# Recognition of a Bacterial DUF951 Protein by an Antibody Fv

The site on this bacterial DUF951 domain-containing protein posed a mixed chemical problem. Its strands and adjoining loops placed positively charged arginines among aliphatic side chains, glutamine amides and exposed backbone groups. An antibody Fv had to cover the nonpolar surface while finding partners for the polar groups that it shielded from water.

Target sequence: MGILPVQVGDYVMLRKPHACGENRWQVVRLGADVGLVCARCQRRILMPRDEFDRRLRRRLPEERQEGETSGD

Starting Fv: VH: QVQLVQSGAEVKKPGASVKVSCKASGYTSTEYFIHWVRQAPGQGLEWMGSIIIHANHKNYHQNFKDRVTMTRDTSISTAYMELSRLRSDDTAVYYCARDPLFGEIDGFFAPWGQGTTVTVSS VL: DIVMSQSPSSLSASVGDRVTITCKSSQSITRSDDGKNVLAWYQQKPGKSPKLLIYWASSRLSGVPDRFSGSGSGTDFTLTISSLQPEDFATYYCQQSLDITTFGQGTKLEIK

Predicted structure:
Amino acid sequence: MGILPVQVGDYVMLRKPHACGENRWQVVRLGADVGLVCARCQRRILMPRDEFDRRLRRRLPEERQEGETSGD
Amino acid sequence: QVQLVQSGAEVKKPGASVKVSCKASGYTSTEYFIHWVRQAPGQGLEWMGSIIIHANHKNYHQNFKDRVTMTRDTSISTAYMELSRLRSDDTAVYYCARDPLFGEIDGFFAPWGQGTTVTVSS
Amino acid sequence: DIVMSQSPSSLSASVGDRVTITCKSSQSITRSDDGKNVLAWYQQKPGKSPKLLIYWASSRLSGVPDRFSGSGSGTDFTLTISSLQPEDFATYYCQQSLDITTFGQGTKLEIK
């Protein structure tokens, strides 16, 4: 069963920012758990998919870094 | 056995750039950070920044962000750190280190590359 | 950045001694959501790269002798070597990864 609304590499916002003040997270793993890394610091979170769905505030437009391609 | 093997020693003049490579072997996944840490002679460890290999997510320490570029080539399992506008106080051993992203030791570094000595002299 | 301060900066000890090295952070490095202390200890011998010994403040990495132990929480952490061996003379660093990674300045352990 796939997770259609988000993909690895997407940026999302959760309902609350964490201690560093940033609230943008990059999705780095999908499955039964969702892996996220803070866009500002290196805080990493692995949470159950149902918790992620409850905490998801919004999905942000996908951006690619200059000179790089998305990896698969 | 997992290893990180770095490129050889470099001697540079002030104002030049250096690009250090870090080749990973023994890994089946690209879900990890490579961190870059340097150590000036007789000094401690200084974190420079990191890159998440599969996601190409980069985070540079403020002290280096205008001079450092971290890249990777997943087809040859190699990460790179390039430092520009070199100064004599950039003389150091430069290490790459792996952080498994998620796992038992996530956020901590094992293994480390063997180090690359960069000497900047006028 | 979170500052990590180690004490002492250096010490001399004999084989068989019990040695304690401390590391103090400028703010708590206890992660609020799971209570984990995001602190590691590394050993570095001259001419070699650092080697991870202890993670999560008190967990010993596989292959590290049980004479090495870590303890502490919040801002105050210790590394203890219960019976010093000849191969333990090295420089030791603590590291936090709650935020942007920072290291202590190091503690050089020398043979007396």

Every structure, and every gain, loss or lack of change described here, was estimated by computation rather than measured. Antibody residues are marked HC (heavy chain) or LC (light chain) and numbered sequentially along each chain; unmarked residues belong to the target. Each variant was compared with the parent sequence, the best design at that point.

## 1. LC I100L

The swap LC I100L, in CDR-L3, was predicted to be advantageous. Isoleucine had only grazed Q42, whereas leucine settled against C41 and Q42 and formed a main-chain hydrogen bond with the backbone of C41. Hydrogen bonds also appeared from HC H57 to Y11 and from HC N59 to Q42. Moving the side-chain branch farther from the backbone may have let the loop fit more closely. This variant became the parent sequence.

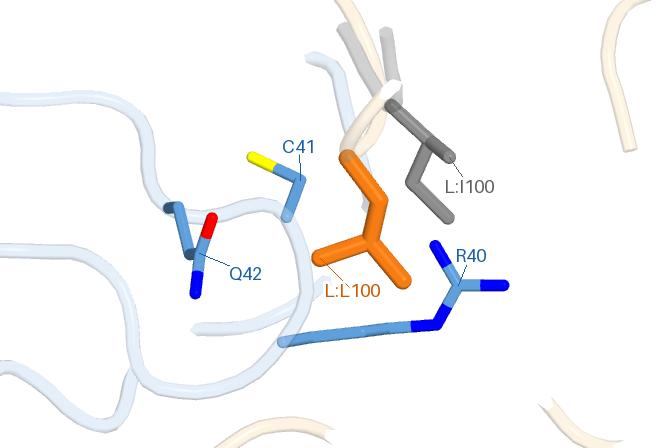
LC I100L is shown near R40, C41 and Q42, with the old side chain gray, the new one orange and target residues blue. Here and below, any dashes link polar atoms that lie close in one sampled model; the text goes by what most predictions agree on, which may be fewer bonds.

## 2. HC D99Y

With HC D99Y in CDR-H3, predicted binding was weaker. Aspartate had formed a salt bridge with R44, which the neutral, bulkier tyrosine scarcely reached. HC D106 gained a salt bridge to that arginine, but the hydrogen bonds to Y11 and C41 disappeared, as did a salt bridge between LC D99 and R40. The disturbance thus seemed to spread across the interface, and aspartate was retained.

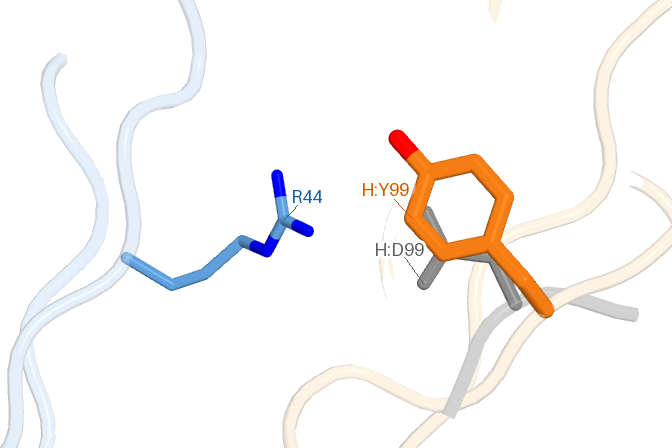
HC D99Y is shown beside target R44.

## 3. LC S32E

The CDR-L1 variant LC S32E scored above the parent sequence. Serine and glutamate both made only marginal contact with A19, so the contacts did not explain the gain. Added negative charge may have complemented the arginine-rich site at a distance. The swap was carried forward.

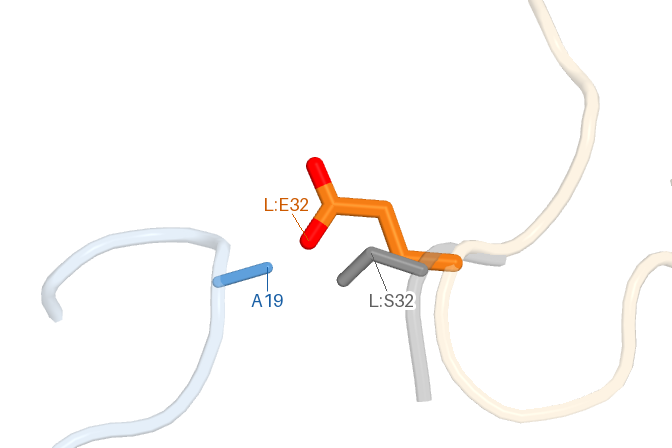
LC S32E is shown with target A19.

## 4. LC D99N

LC D99N, in CDR-L3, was predicted to be tolerated, with no clear gain or loss. Replacing the carboxylate with an amide removed the salt bridge to R40, and asparagine rested against C41 instead. The ion pair apparently contributed little, or the new contact compensated for it. The parent sequence stayed unchanged.

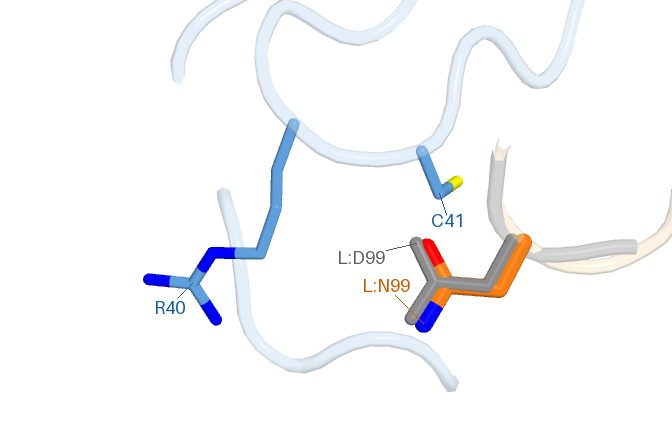
LC D99N is shown with target R40 and C41.

## 5. HC A110D

The HC A110D variant ranked about level with the parent sequence. Neither residue at this CDR-H3 position kept in contact with the target, which probably explained the indifference. A contact arose elsewhere, between HC K58 and T69, without evident benefit. The swap was not kept.

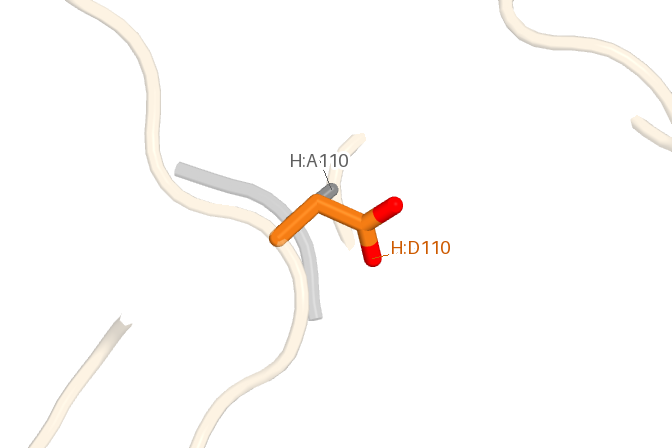
HC A110D is shown with no target residue close enough to draw.

## 6. HC H57F

Predicted binding changed little with HC H57F in CDR-H2. Histidine had lain against Q26, V37 and A39, and phenylalanine extended those contacts to C38 and Q42. Meanwhile, HC N59 lost its hydrogen bond to the A39 backbone. Broader packing may have offset that polar loss, and histidine remained in the parent sequence.

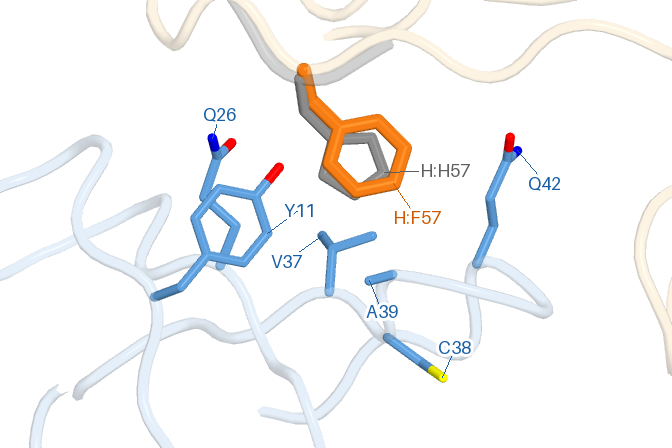
HC H57F is shown among target Y11, Q26, V37, C38, A39 and Q42.

## 7. LC D99F

LC D99F scored about the same as the parent sequence. The aromatic ring lay against R40 and C41 in place of the salt bridge, while HC H57 gained a hydrogen bond to the C38 backbone. Arginine offers a hydrocarbon stem and a flat face as well as a charge, so packing plausibly substituted for ion pairing. The variant was set aside.

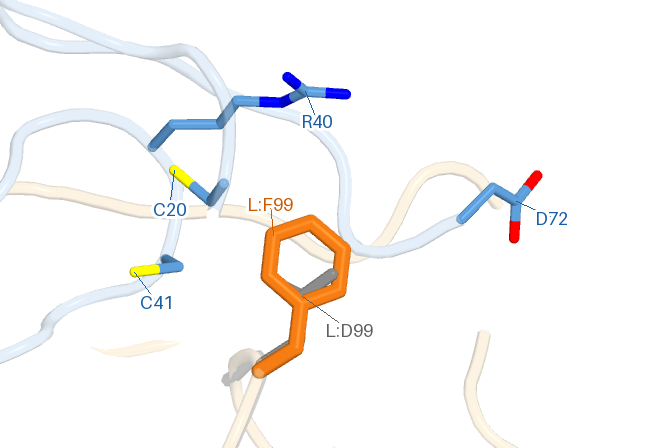
LC D99F is shown with target C20, R40, C41 and D72.

## 8. LC L100I

The reversion LC L100I was expected to give a weaker binder. Leucine's backbone hydrogen bond to C41 and its packing with C41 and Q42 gave way to a glancing contact with R40. HC N59 also exchanged its hydrogen bonds to Q42 and the A39 backbone for one to the R40 backbone. Because the two isomers are similarly hydrophobic, shape was the likely distinction. Leucine stayed.

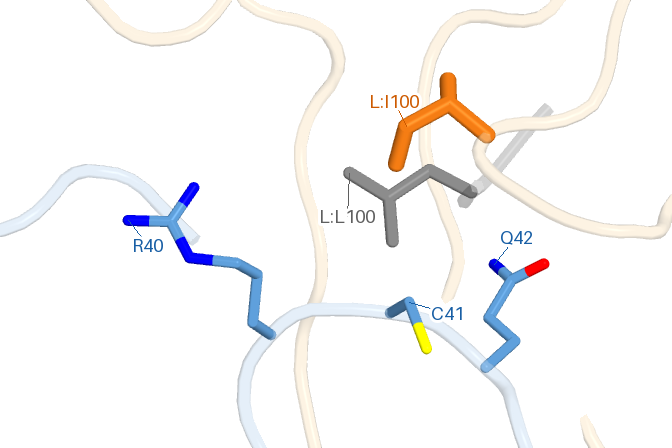
LC L100I is shown near target R40, C41 and Q42.

## 9. LC L100H

LC L100H ranked worse than the parent sequence. Histidine formed a hydrogen bond to the R40 backbone but gave up leucine's interactions with C41 and Q42, and HC N59 again lost its bonds to A39 and Q42. The new polar contact seemed a poor replacement for a close aliphatic fit, and the swap was dropped.

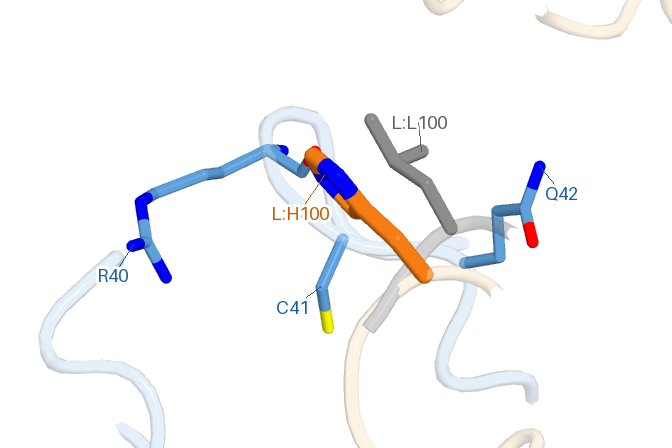
LC L100H is shown near target R40, C41 and Q42.

## 10. HC A55T

With HC A55T in CDR-H2, predicted binding was stronger. Alanine had engaged Q26 through a backbone hydrogen bond. Threonine also hydrogen-bonded to Q26 and nestled against G9, Q26 and V28, while HC H57 gained a bond to the A39 backbone. A small side chain bearing both methyl and hydroxyl groups probably suited this partly polar patch. The swap joined LC I100L and LC S32E in the parent sequence.

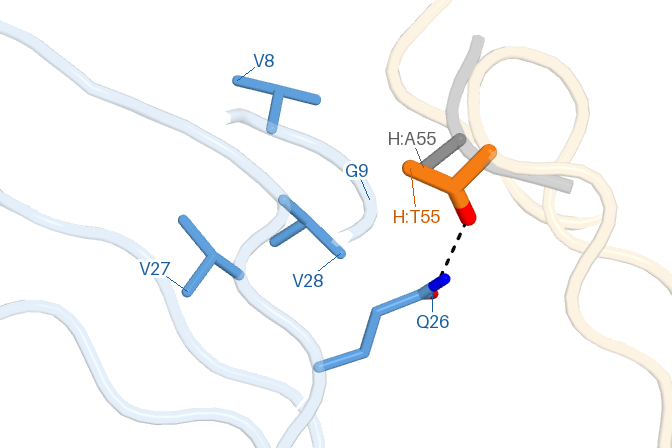
HC A55T is shown with target V8, G9, Q26, V27 and V28.

## 11. LC D99N

On the updated parent sequence, LC D99N was again predicted to be neutral. The R40 salt bridge was replaced by contact with C41, as before, suggesting that the threonine in CDR-H2 had not made this charge more important. Aspartate was left in place.

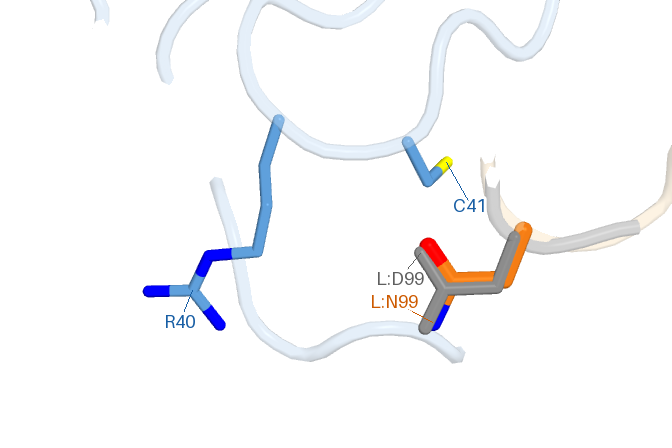
LC D99N is shown beside target R40 and C41.

## 12. HC A110D

HC A110D, also made on the updated parent sequence, left the ranking essentially unchanged. Neither alanine nor aspartate had a lasting target contact. Extra negative charge therefore did not appear to help simply by being present on the antibody. The swap was not adopted.

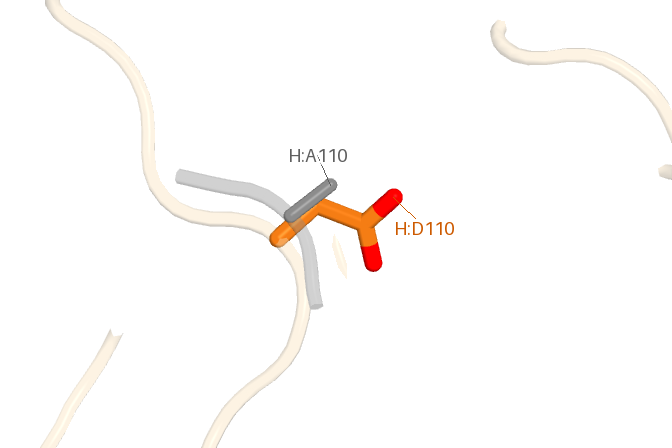
HC A110D is shown without target residues, none being near enough to draw.

## 13. HC F33L

The CDR-H1 swap HC F33L was predicted to be tolerated, scoring level with the parent sequence. Phenylalanine had pressed against Q42 and R44, which the smaller leucine only brushed. Packing between HC N59 and Q42 and between HC D106 and R44 was lost, and a backbone hydrogen bond to R44 passed from HC P100 to HC L101. The contacts did not explain why these losses cost so little. Phenylalanine was retained.

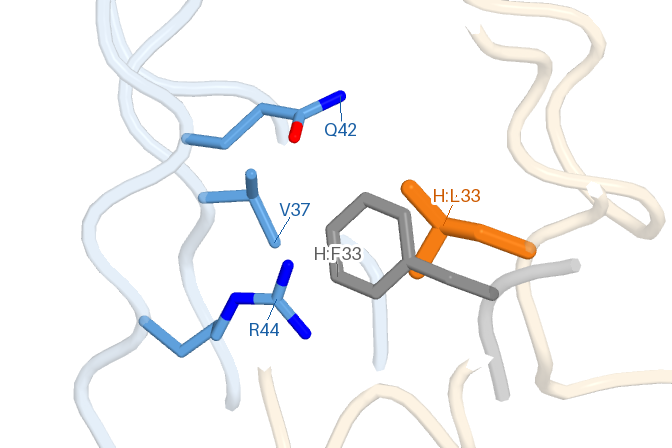
HC F33L is shown with target V37, Q42 and R44.

## 14. LC L100W

LC L100W was predicted to be damaging. Despite its larger surface, tryptophan merely skimmed R40 and C41, preserving neither leucine's packing nor its backbone hydrogen bond. The indole was probably too bulky to let the two backbones meet, and the parent sequence kept leucine.

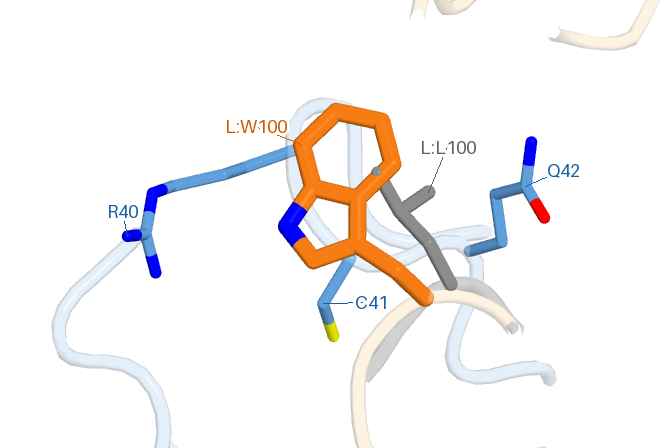
LC L100W is shown near target R40, C41 and Q42.

## 15. LC D99F

In the presence of HC T55, LC D99F ranked on a par with the parent sequence. Phenylalanine traded the R40 salt bridge for contacts with C20, R40 and C41, again suggesting that packing and charge served about equally here. It was not carried forward.

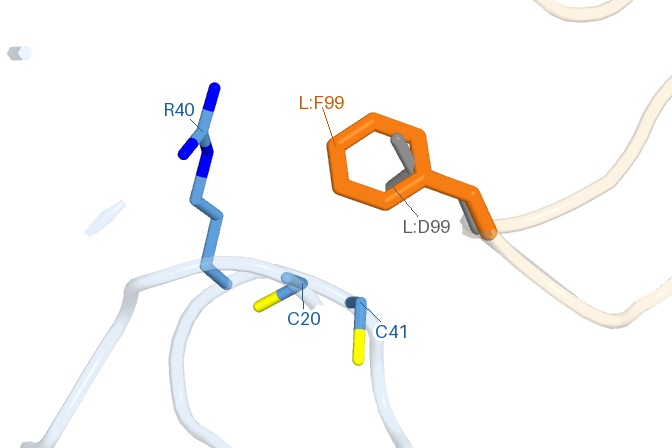
LC D99F is shown with target C20, R40 and C41.

## The resulting design and the preferences of the site

The best design combined LC I100L, LC S32E and HC A55T. It ranked far better than the starting Fv, and its interface was predicted with confidence.

Final Fv: VH: QVQLVQSGAEVKKPGASVKVSCKASGYTSTEYFIHWVRQAPGQGLEWMGSIIIHTNHKNYHQNFKDRVTMTRDTSISTAYMELSRLRSDDTAVYYCARDPLFGEIDGFFAPWGQGTTVTVSS VL: DIVMSQSPSSLSASVGDRVTITCKSSQSITREDDGKNVLAWYQQKPGKSPKLLIYWASSRLSGVPDRFSGSGSGTDFTLTISSLQPEDFATYYCQQSLDLTTFGQGTKLEIK

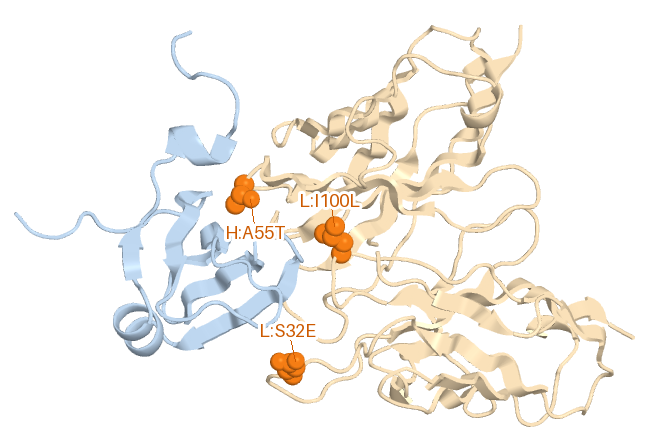
The whole final complex is shown with the target pale blue, the binder pale orange and the side chains that differ from the start as orange spheres.

The predictions favored well-placed acids against this target's arginines. Aspartate at HC 99, paired with R44, was preferred to tyrosine, and glutamate at LC 32 was preferred to serine despite forming no salt bridge. HC E31 paired with R29 and LC D33 with R43, while HC I52, HC L101 and HC F102 covered the aliphatic strand surface, although none of these five positions was varied.

Close fit was favored at two other positions: leucine at LC 100, beside C41 and Q42, and threonine at HC 55, against G9, Q26 and V28. LC 99, HC 33, HC 57 and HC 110 accepted the alternatives tried without clear benefit. The predictions argued against trading the HC 99 acid for a bulky neutral ring, and against β-branched or aromatic side chains at LC 100, where each one tried lacked the backbone hydrogen bond to C41.